The starting design was a 94-residue minibinder of three helices, modelled against the nucleoid-associated protein GA0070215_12938 from Micromonosporaceae. Its first two helices lay along the target's N-terminal helix, while the second and third also met the target's C-terminal region. Every structure and outcome described here was computed, and none was measured.

Target sequence: MTPELQQLLDRAQAFEQSMRDAQDTLARSVVTGRSADGAVTMVVSGLGRLQAVRVDPDVFDRRDPEALQDAIAQAVRAAAASAGALAEQKLGPVEITLH

Starting design: SVQAVLDTLDRQAKAIKAFIKENAGSLAKLKYQIVELKPVIDDFEAAVKAAEKRGDDPKVIKRLKDLKKAYEDNHERLKEAIKKQAAKEAAAAN

Predicted complex (target, then binder):
Amino acid sequence: MTPELQQLLDRAQAFEQSMRDAQDTLARSVVTGRSADGAVTMVVSGLGRLQAVRVDPDVFDRRDPEALQDAIAQAVRAAAASAGALAEQKLGPVEITLH
Amino acid sequence: SVQAVLDTLDRQAKAIKAFIKENAGSLAKLKYQIVELKPVIDDFEAAVKAAEKRGDDPKVIKRLKDLKKAYEDNHERLKEAIKKQAAKEAAAAN
């Protein structure tokens, strides 16, 4: 086995193990995203899988579907941001070169 | 053996391609994978160059080059998947 081929194999094996560890860690983690008014809360895993949605019952008394839609969108964006931040914390800084 | 190593790398290339397809909607998973894939491609380049300099079996060199190409193709697939998902999430944001 040449040194270069051995290093390539070691790198590929470390890559696969690192992927499994990161996925397991993120899958077990839970984060939330809330609308600014607190009316809607999205509960997601660290991988962004939706686990629960909670809506403050008082929202329905307001009879304002556009406000509810805005709160849902806010909560979705907040949950995505929380999952992304957790992923960066667990995995280290992620640098992406796009063209 | 050399062939066993190359077979392992081939299985990984196929697994990466499947992963990208299965996880196209997860920006976090895709971003993590692209960071770790670049060093593997760099090590392929080193392995190909060293094998050419030594004059290794031409069949082994060809297989190394083909595998390097498969990893480069996966890297491009990953970049496109990240770009597509990032654009989709940006369009959903207000």
């Amino acid at each position: 086995m040449t040194p270069e081929l051995q290093q390539l194999l070691d790198r590929a094996q470390a890559f696969e193990q690192s992927m499994r560890d990161a996925q397991d860690t993120l899958a077990r983690s839970v984060v939330t995203g809330r609308s600014a008014d607190g009316a809607v809360t999205m509960v997601v895993s660290g991988l962004g899988r939706l686990q629960a949605v909670r809506v403050d019952p008082d929202v329905f008394d307001r009879r304002d579907p556009e406000a509810l839609q805005d709160a849902i969108a806010q909560a979705v964006r907040a949950a995505a941001a929380s999952a992304g931040a957790l992923a960066e914390q667990k995995l280290g800084p992620v640098e992406i070169t796009l063209h | 053996s050399v062939q066993a190593v190359l077979d392992t790398l081939d299985r990984q290339a196929k697994a990466i391609k499947a992963f990208i397809k299965e996880n196209a909607g997860s920006l976090a998973k895709l971003k993590y994978q692209i960071v770790e894939l670049k060093p593997v491609i760099d090590d392929f380049e080193a392995a190909v160059k060293a094998a050419e300099k030594r004059g290794d079996d031409p069949k082994v060199i060809k297989r190394l080059k083909d595998l390097k190409k498969a990893y480069e193709d996966n890297h491009e697939r990953l970049k496109e998947a990240i770009k597509k998902q990032a654009a989709k999430e940006a369009a959903a944001a207000n």

The binder's Leu9 and Phe44 converged on target Leu8, and its Ile16, Leu37 and Val40 gathered around target Phe15. Binder Asp43 and Arg54 formed salt bridges with target Arg11 and Glu4, respectively. Each step was compared with the parent sequence, the best design up to that point, and only improvements were carried forward.

The first step changed leucine 9 to glutamate in the binder's first helix, where the leucine rested against target Leu8. The change was predicted to destabilize the complex severely. No reliable pose emerged, probably because a carboxylate is costly to bury against a hydrophobic side chain.

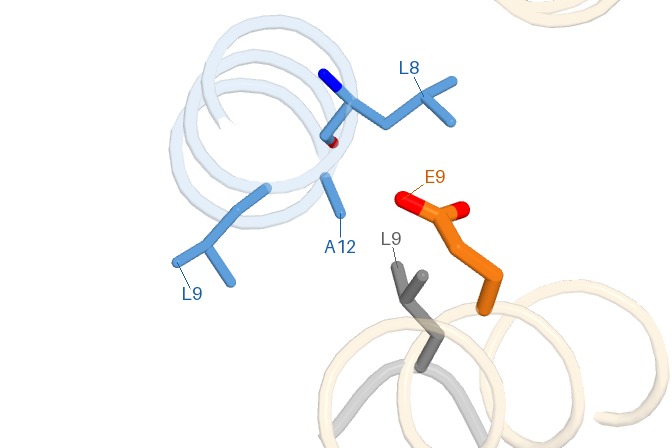
Leucine 9 (gray) to glutamate (orange), with target Leu8, Leu9 and Ala12 in blue. Each close-up shows one of several predicted models, with close polar atoms joined by dashes; the text counts only contacts that most of the models share.

Serine 26 to glutamine altered a binder loop residue that had no consistent target contact. The variant underperformed in silico. The longer side chain only grazed target Leu47, which did not explain the loss.

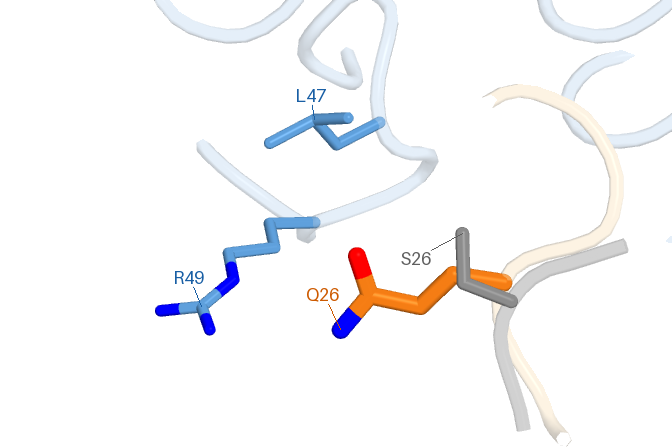
Serine 26 to glutamine, with target Leu47 and Arg49.

In the first helix, glutamine 12 to tyrosine replaced a residue that lay against target Ala12 and hydrogen-bonded to its backbone. Predicted binding was essentially unchanged. The ring spread across target Ala12, Gln13 and Glu16, and binder Val40 also reached Ala12, so broader packing may have offset the lost bond.

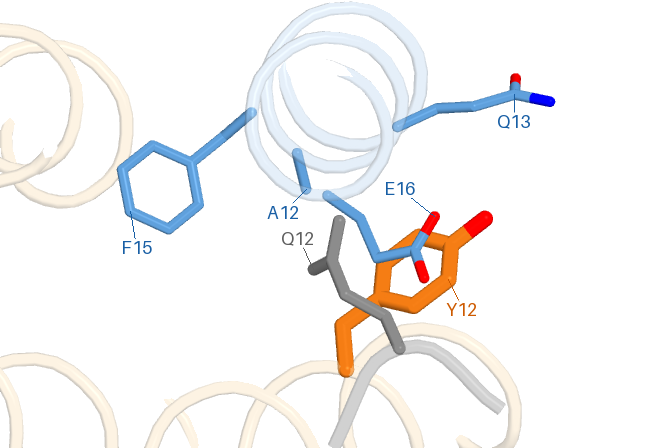
Glutamine 12 to tyrosine, with target Ala12, Gln13, Phe15 and Glu16.

Asparagine 94 to tryptophan changed the binder's last residue, which had no lasting contact with the target. The variant matched the parent sequence in silico. Tryptophan found no steady partner either, so its large surface presumably went unused.

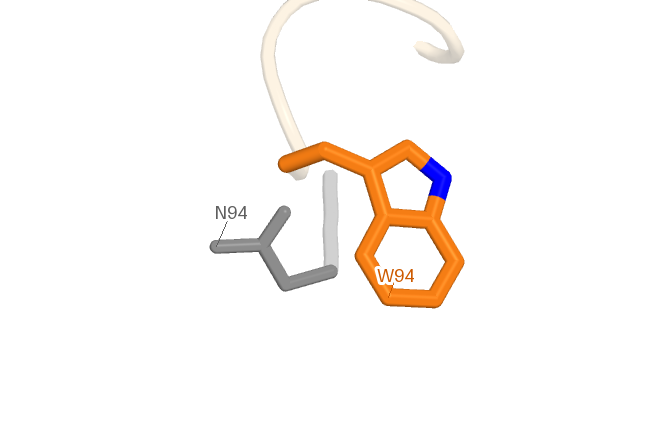
Asparagine 94 to tryptophan, with the old binder overlaid on the new pose and no target residue near enough to draw.

Leucine 9 to valine placed a smaller hydrophobic residue at the first-helix position facing target Leu8. This variant was expected to be a weaker binder, and its placement on the target was uncertain. Valine is shorter than leucine and less suited to a helix, suggesting that this site needed reach and shape as well as nonpolar character.

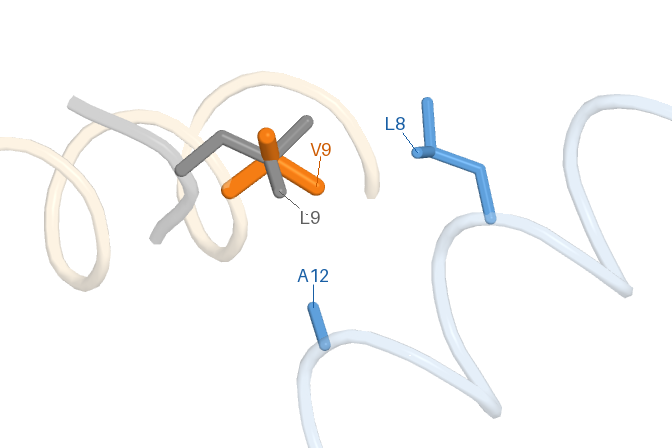
Leucine 9 to valine, with target Leu8 and Ala12.

In the second helix, alanine 50 to valine enlarged a residue that touched target Glu4. The change was predicted to weaken binding. Without a dependable pose the cause remained unclear, although a branched side chain might have crowded the contact or strained the helix.

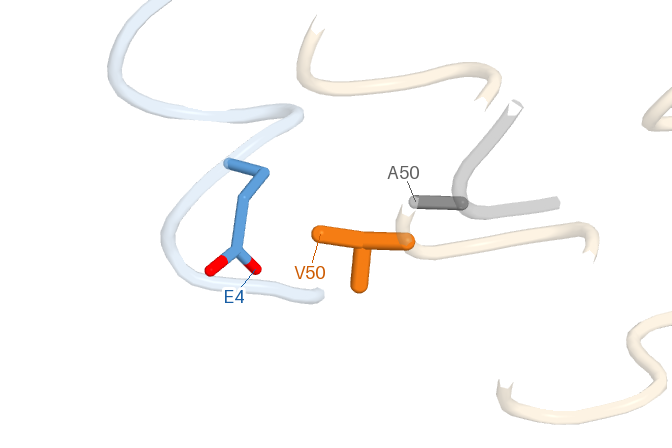
Alanine 50 to valine, with target Glu4.

Glutamine 12 to lysine put a positive charge in place of the amide bonded to the backbone of target Ala12. The variant underperformed in silico and could not be positioned with confidence. Loss of the hydrogen bond alone seemed an insufficient reason, since tyrosine had given it up without penalty.

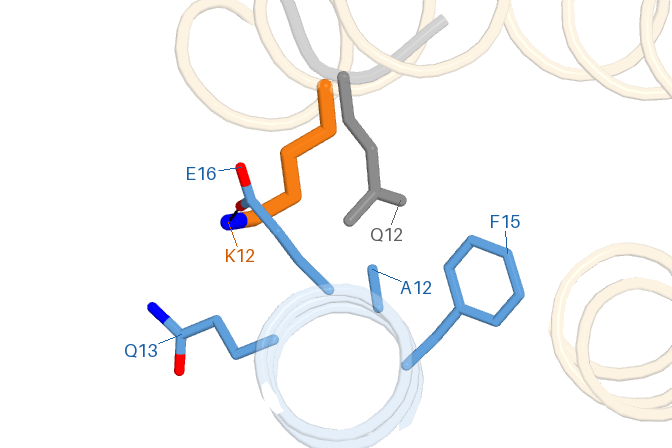
Glutamine 12 to lysine, with target Ala12, Gln13, Phe15 and Glu16.

The next step, glutamine 12 to histidine, brought a small polar ring to the same contact with target Ala12. It was predicted to destabilize the complex. Histidine met target Gln13 and Glu16 and hydrogen-bonded to the latter, while binder Val40 reached target Ala12. Unlike tyrosine, histidine itself no longer touched Ala12, which may have cost more than the new bond supplied.

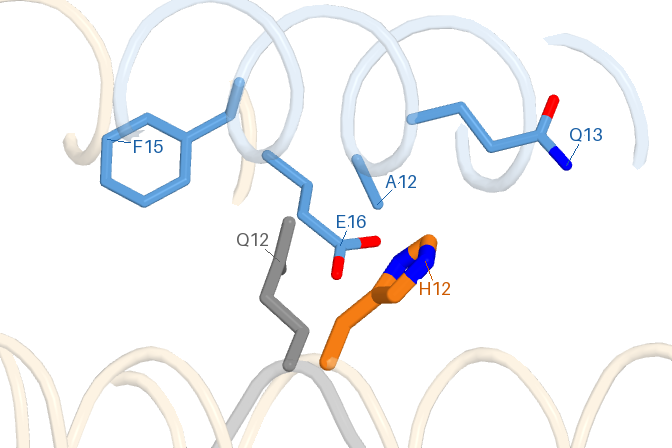
Glutamine 12 to histidine, with target Ala12, Gln13, Phe15 and Glu16.

Phenylalanine 44 to lysine replaced the second-helix ring that leaned on target Leu8. The result was expected to be a far weaker binder, and no trustworthy arrangement of the complex was obtained. As with glutamate at binder position 9, the likely cause was a charge introduced into the hydrophobic cluster around that target leucine.

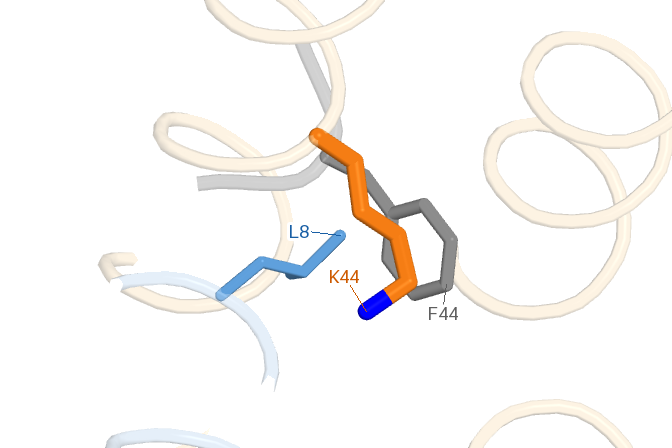
Phenylalanine 44 to lysine, with target Leu8.

Also in the second helix, glutamine 33 to phenylalanine changed a residue lying against target Phe15 and Met19. It was predicted to strengthen binding and was carried forward. The ring kept the Met19 contact, while binder Ala28 newly reached target Ala87 and binder Lys29 met target Leu26 and Leu91. Removing a polar amide from this hydrophobic patch may have let the neighbouring part of the helix settle closer.

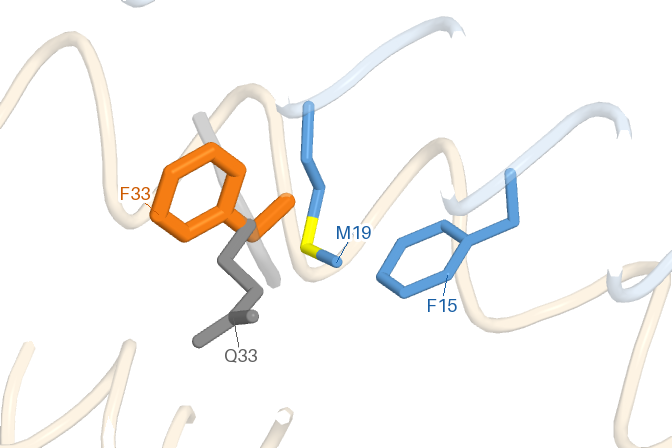
Glutamine 33 to phenylalanine, with target Phe15 and Met19.

Leucine 78 to phenylalanine altered a third-helix residue with no persistent target contact. The variant outperformed the parent sequence in silico and replaced it. Phe78 also stayed off the target, but binder Phe33 gained contacts with target Phe15 and Ser18, while binder Val35 lost target Val94. The benefit was probably indirect, perhaps through altered packing among the binder's own helices.

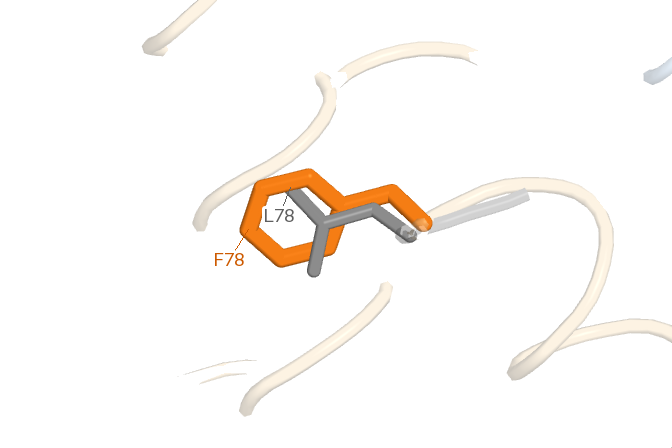
Leucine 78 to phenylalanine, with no target residue near enough to draw.

Arginine 54 to lysine exchanged the second-helix residue that touched target Thr2 and formed a salt bridge with target Glu4. Predicted stability stayed about the same, and arginine was retained. Lysine only brushed target Met1 and Thr2, while binder Val2 gained a contact with Met1. The salt bridge, at the edge of the interface, apparently contributed little.

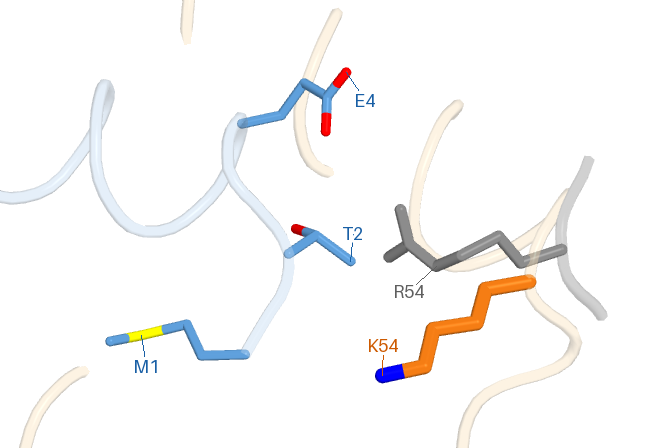
Arginine 54 to lysine, with target Met1, Thr2 and Glu4.

Phenylalanine 33 to glycine removed a binder side chain that by then covered target Phe15, Ser18, Met19 and Ala22. The variant performed on a par with the parent sequence in silico, so phenylalanine stayed. Glycine scarcely reached Phe15 and Met19, but binder Tyr32 took up contacts with Ser18, Met19 and Ala22. That neighbour seemingly compensated, and the earlier gain may have owed as much to removing glutamine as to adding a ring.

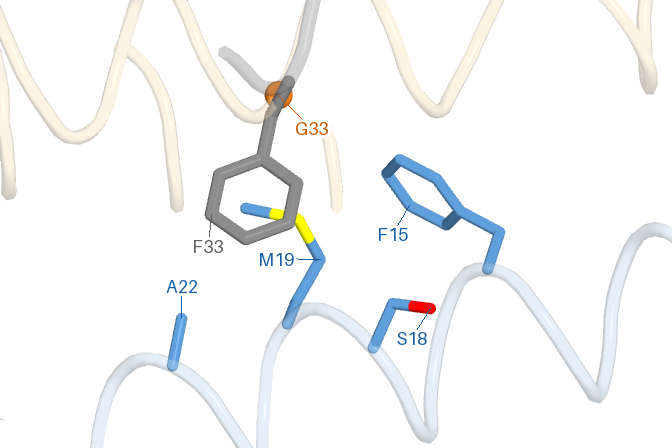
Phenylalanine 33 to glycine, with target Phe15, Ser18, Met19 and Ala22.

Valine 5 to alanine shortened a first-helix residue nestled among target Met1, Leu5 and Leu9. The change was predicted to leave binding much as it was. Alanine still met Met1 and Leu5, and its preference for helices may have balanced the lost contact.

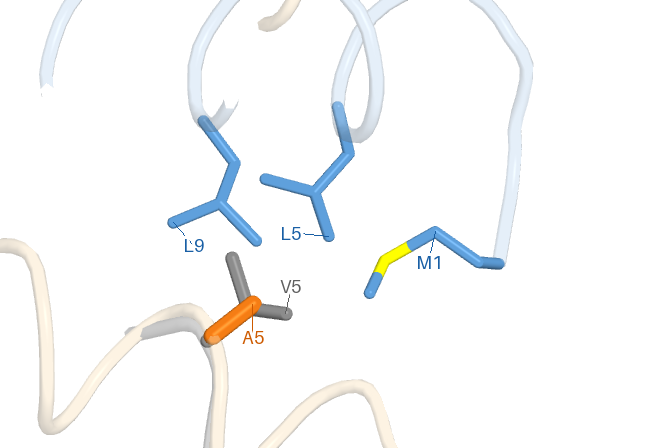
Valine 5 to alanine, with target Met1, Leu5 and Leu9.

Further along that helix, isoleucine 16 to threonine made a contact with target Phe15 smaller and more polar. The variant was expected to bind about as well as the parent sequence. Threonine still lay against the ring, and binder Gln12 gained a contact with target Glu16. Threonine's similar branching and methyl group probably preserved enough of the fit.

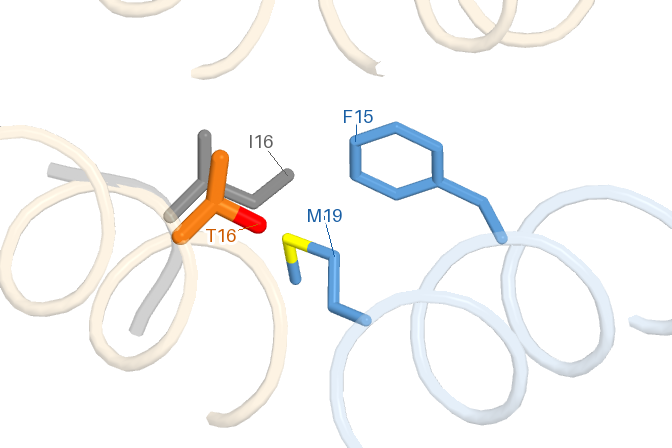
Isoleucine 16 to threonine, with target Phe15 and Met19.

Isoleucine 34 to tyrosine changed a second-helix residue that only skimmed Ile96 and Leu98 in the target's C-terminal tail. It was predicted to stabilize the complex and entered the parent sequence. Tyrosine rested against both residues, and binder Val35 regained target Val94. Fuller coverage of the hydrophobic tail apparently outweighed two costs: binder Glu36 lost a hydrogen bond to target Ser18, and binder Arg11 came near the similarly charged target Arg20.

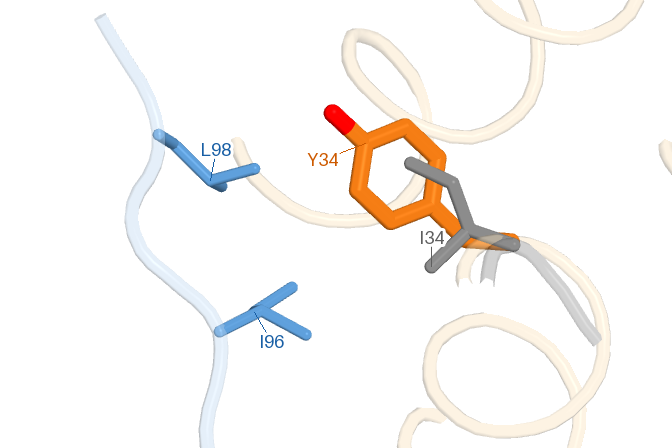
Isoleucine 34 to tyrosine, with target Ile96 and Leu98.

Glutamine 12 to isoleucine replaced a binder residue that now touched and hydrogen-bonded to both target Ala12 and Glu16. The change was neutral in silico and was not kept. Isoleucine contacted target Ala12, Gln13 and Glu16, and binder Asn23 gained a hydrogen bond to target Gln23. As with tyrosine, packing that included Ala12 seemed able to stand in for polar bonds.

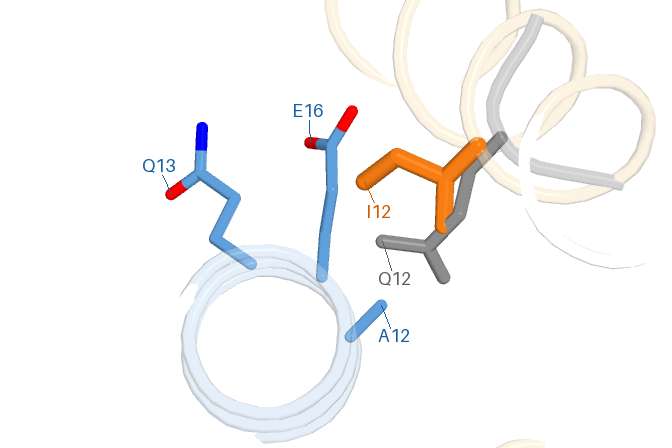
Glutamine 12 to isoleucine, with target Ala12, Gln13 and Glu16.

Tyrosine 32 to glutamate exchanged the second-helix ring that lay across target Leu91 and Val94. The change was predicted to weaken binding greatly. Glutamate kept only the Val94 contact, and probably both uncovered hydrophobic surface and left an unpaired charge beside it.

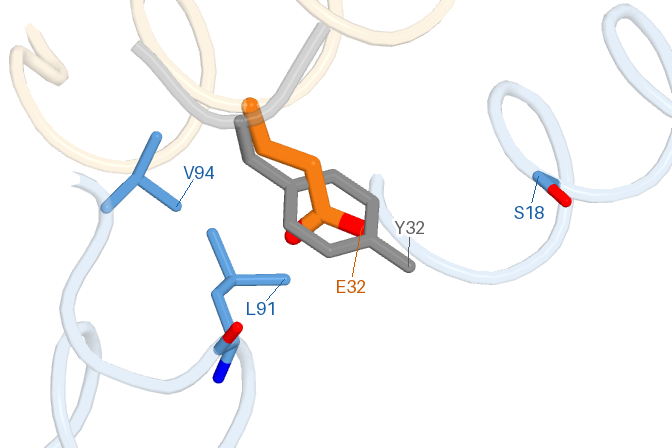
Tyrosine 32 to glutamate, with target Ser18, Leu91 and Val94.

The best design overall combined glutamine 33 to phenylalanine, leucine 78 to phenylalanine and isoleucine 34 to tyrosine. It far outperformed the starting design in silico, and its interface was predicted with confidence.

Final design: SVQAVLDTLDRQAKAIKAFIKENAGSLAKLKYFYVELKPVIDDFEAAVKAAEKRGDDPKVIKRLKDLKKAYEDNHERFKEAIKKQAAKEAAAAN

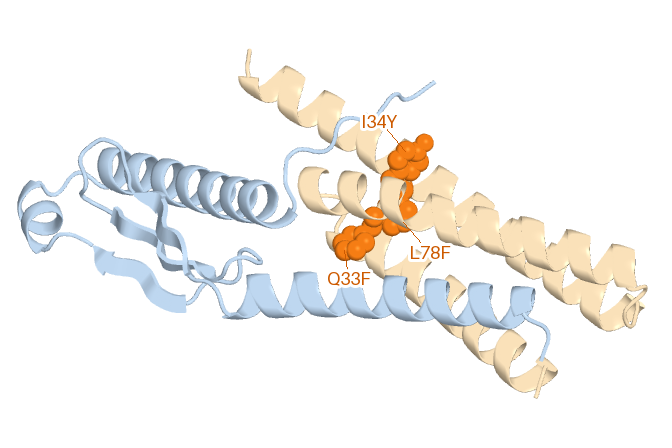
The final complex, with the target in pale blue, the binder in pale orange and the side chains that differ from the start as orange spheres.

Against this target, the predictions favored hydrophobic coverage of both the N-terminal helix and the C-terminal region. The preferred binder residues were leucine at 9 and phenylalanine at 44 around target Leu8, tyrosine at 32 against target Leu91 and Val94, and tyrosine at 34 against target Ile96 and Leu98. Phenylalanine was preferred to glutamine at 33, although glycine served about as well in a later parent, and phenylalanine at 78 helped without steady target contact. Binder position 12 tolerated uncharged residues that stayed against target Ala12, while positions 5, 16 and 54 accepted the smaller side chains tried.

The predictions disfavored valine at binder positions 9 and 50, glutamine at 26, and lysine or histidine at 12. Above all, they favored keeping large hydrophobic or aromatic side chains at 9, 32 and 44, and avoiding charge there.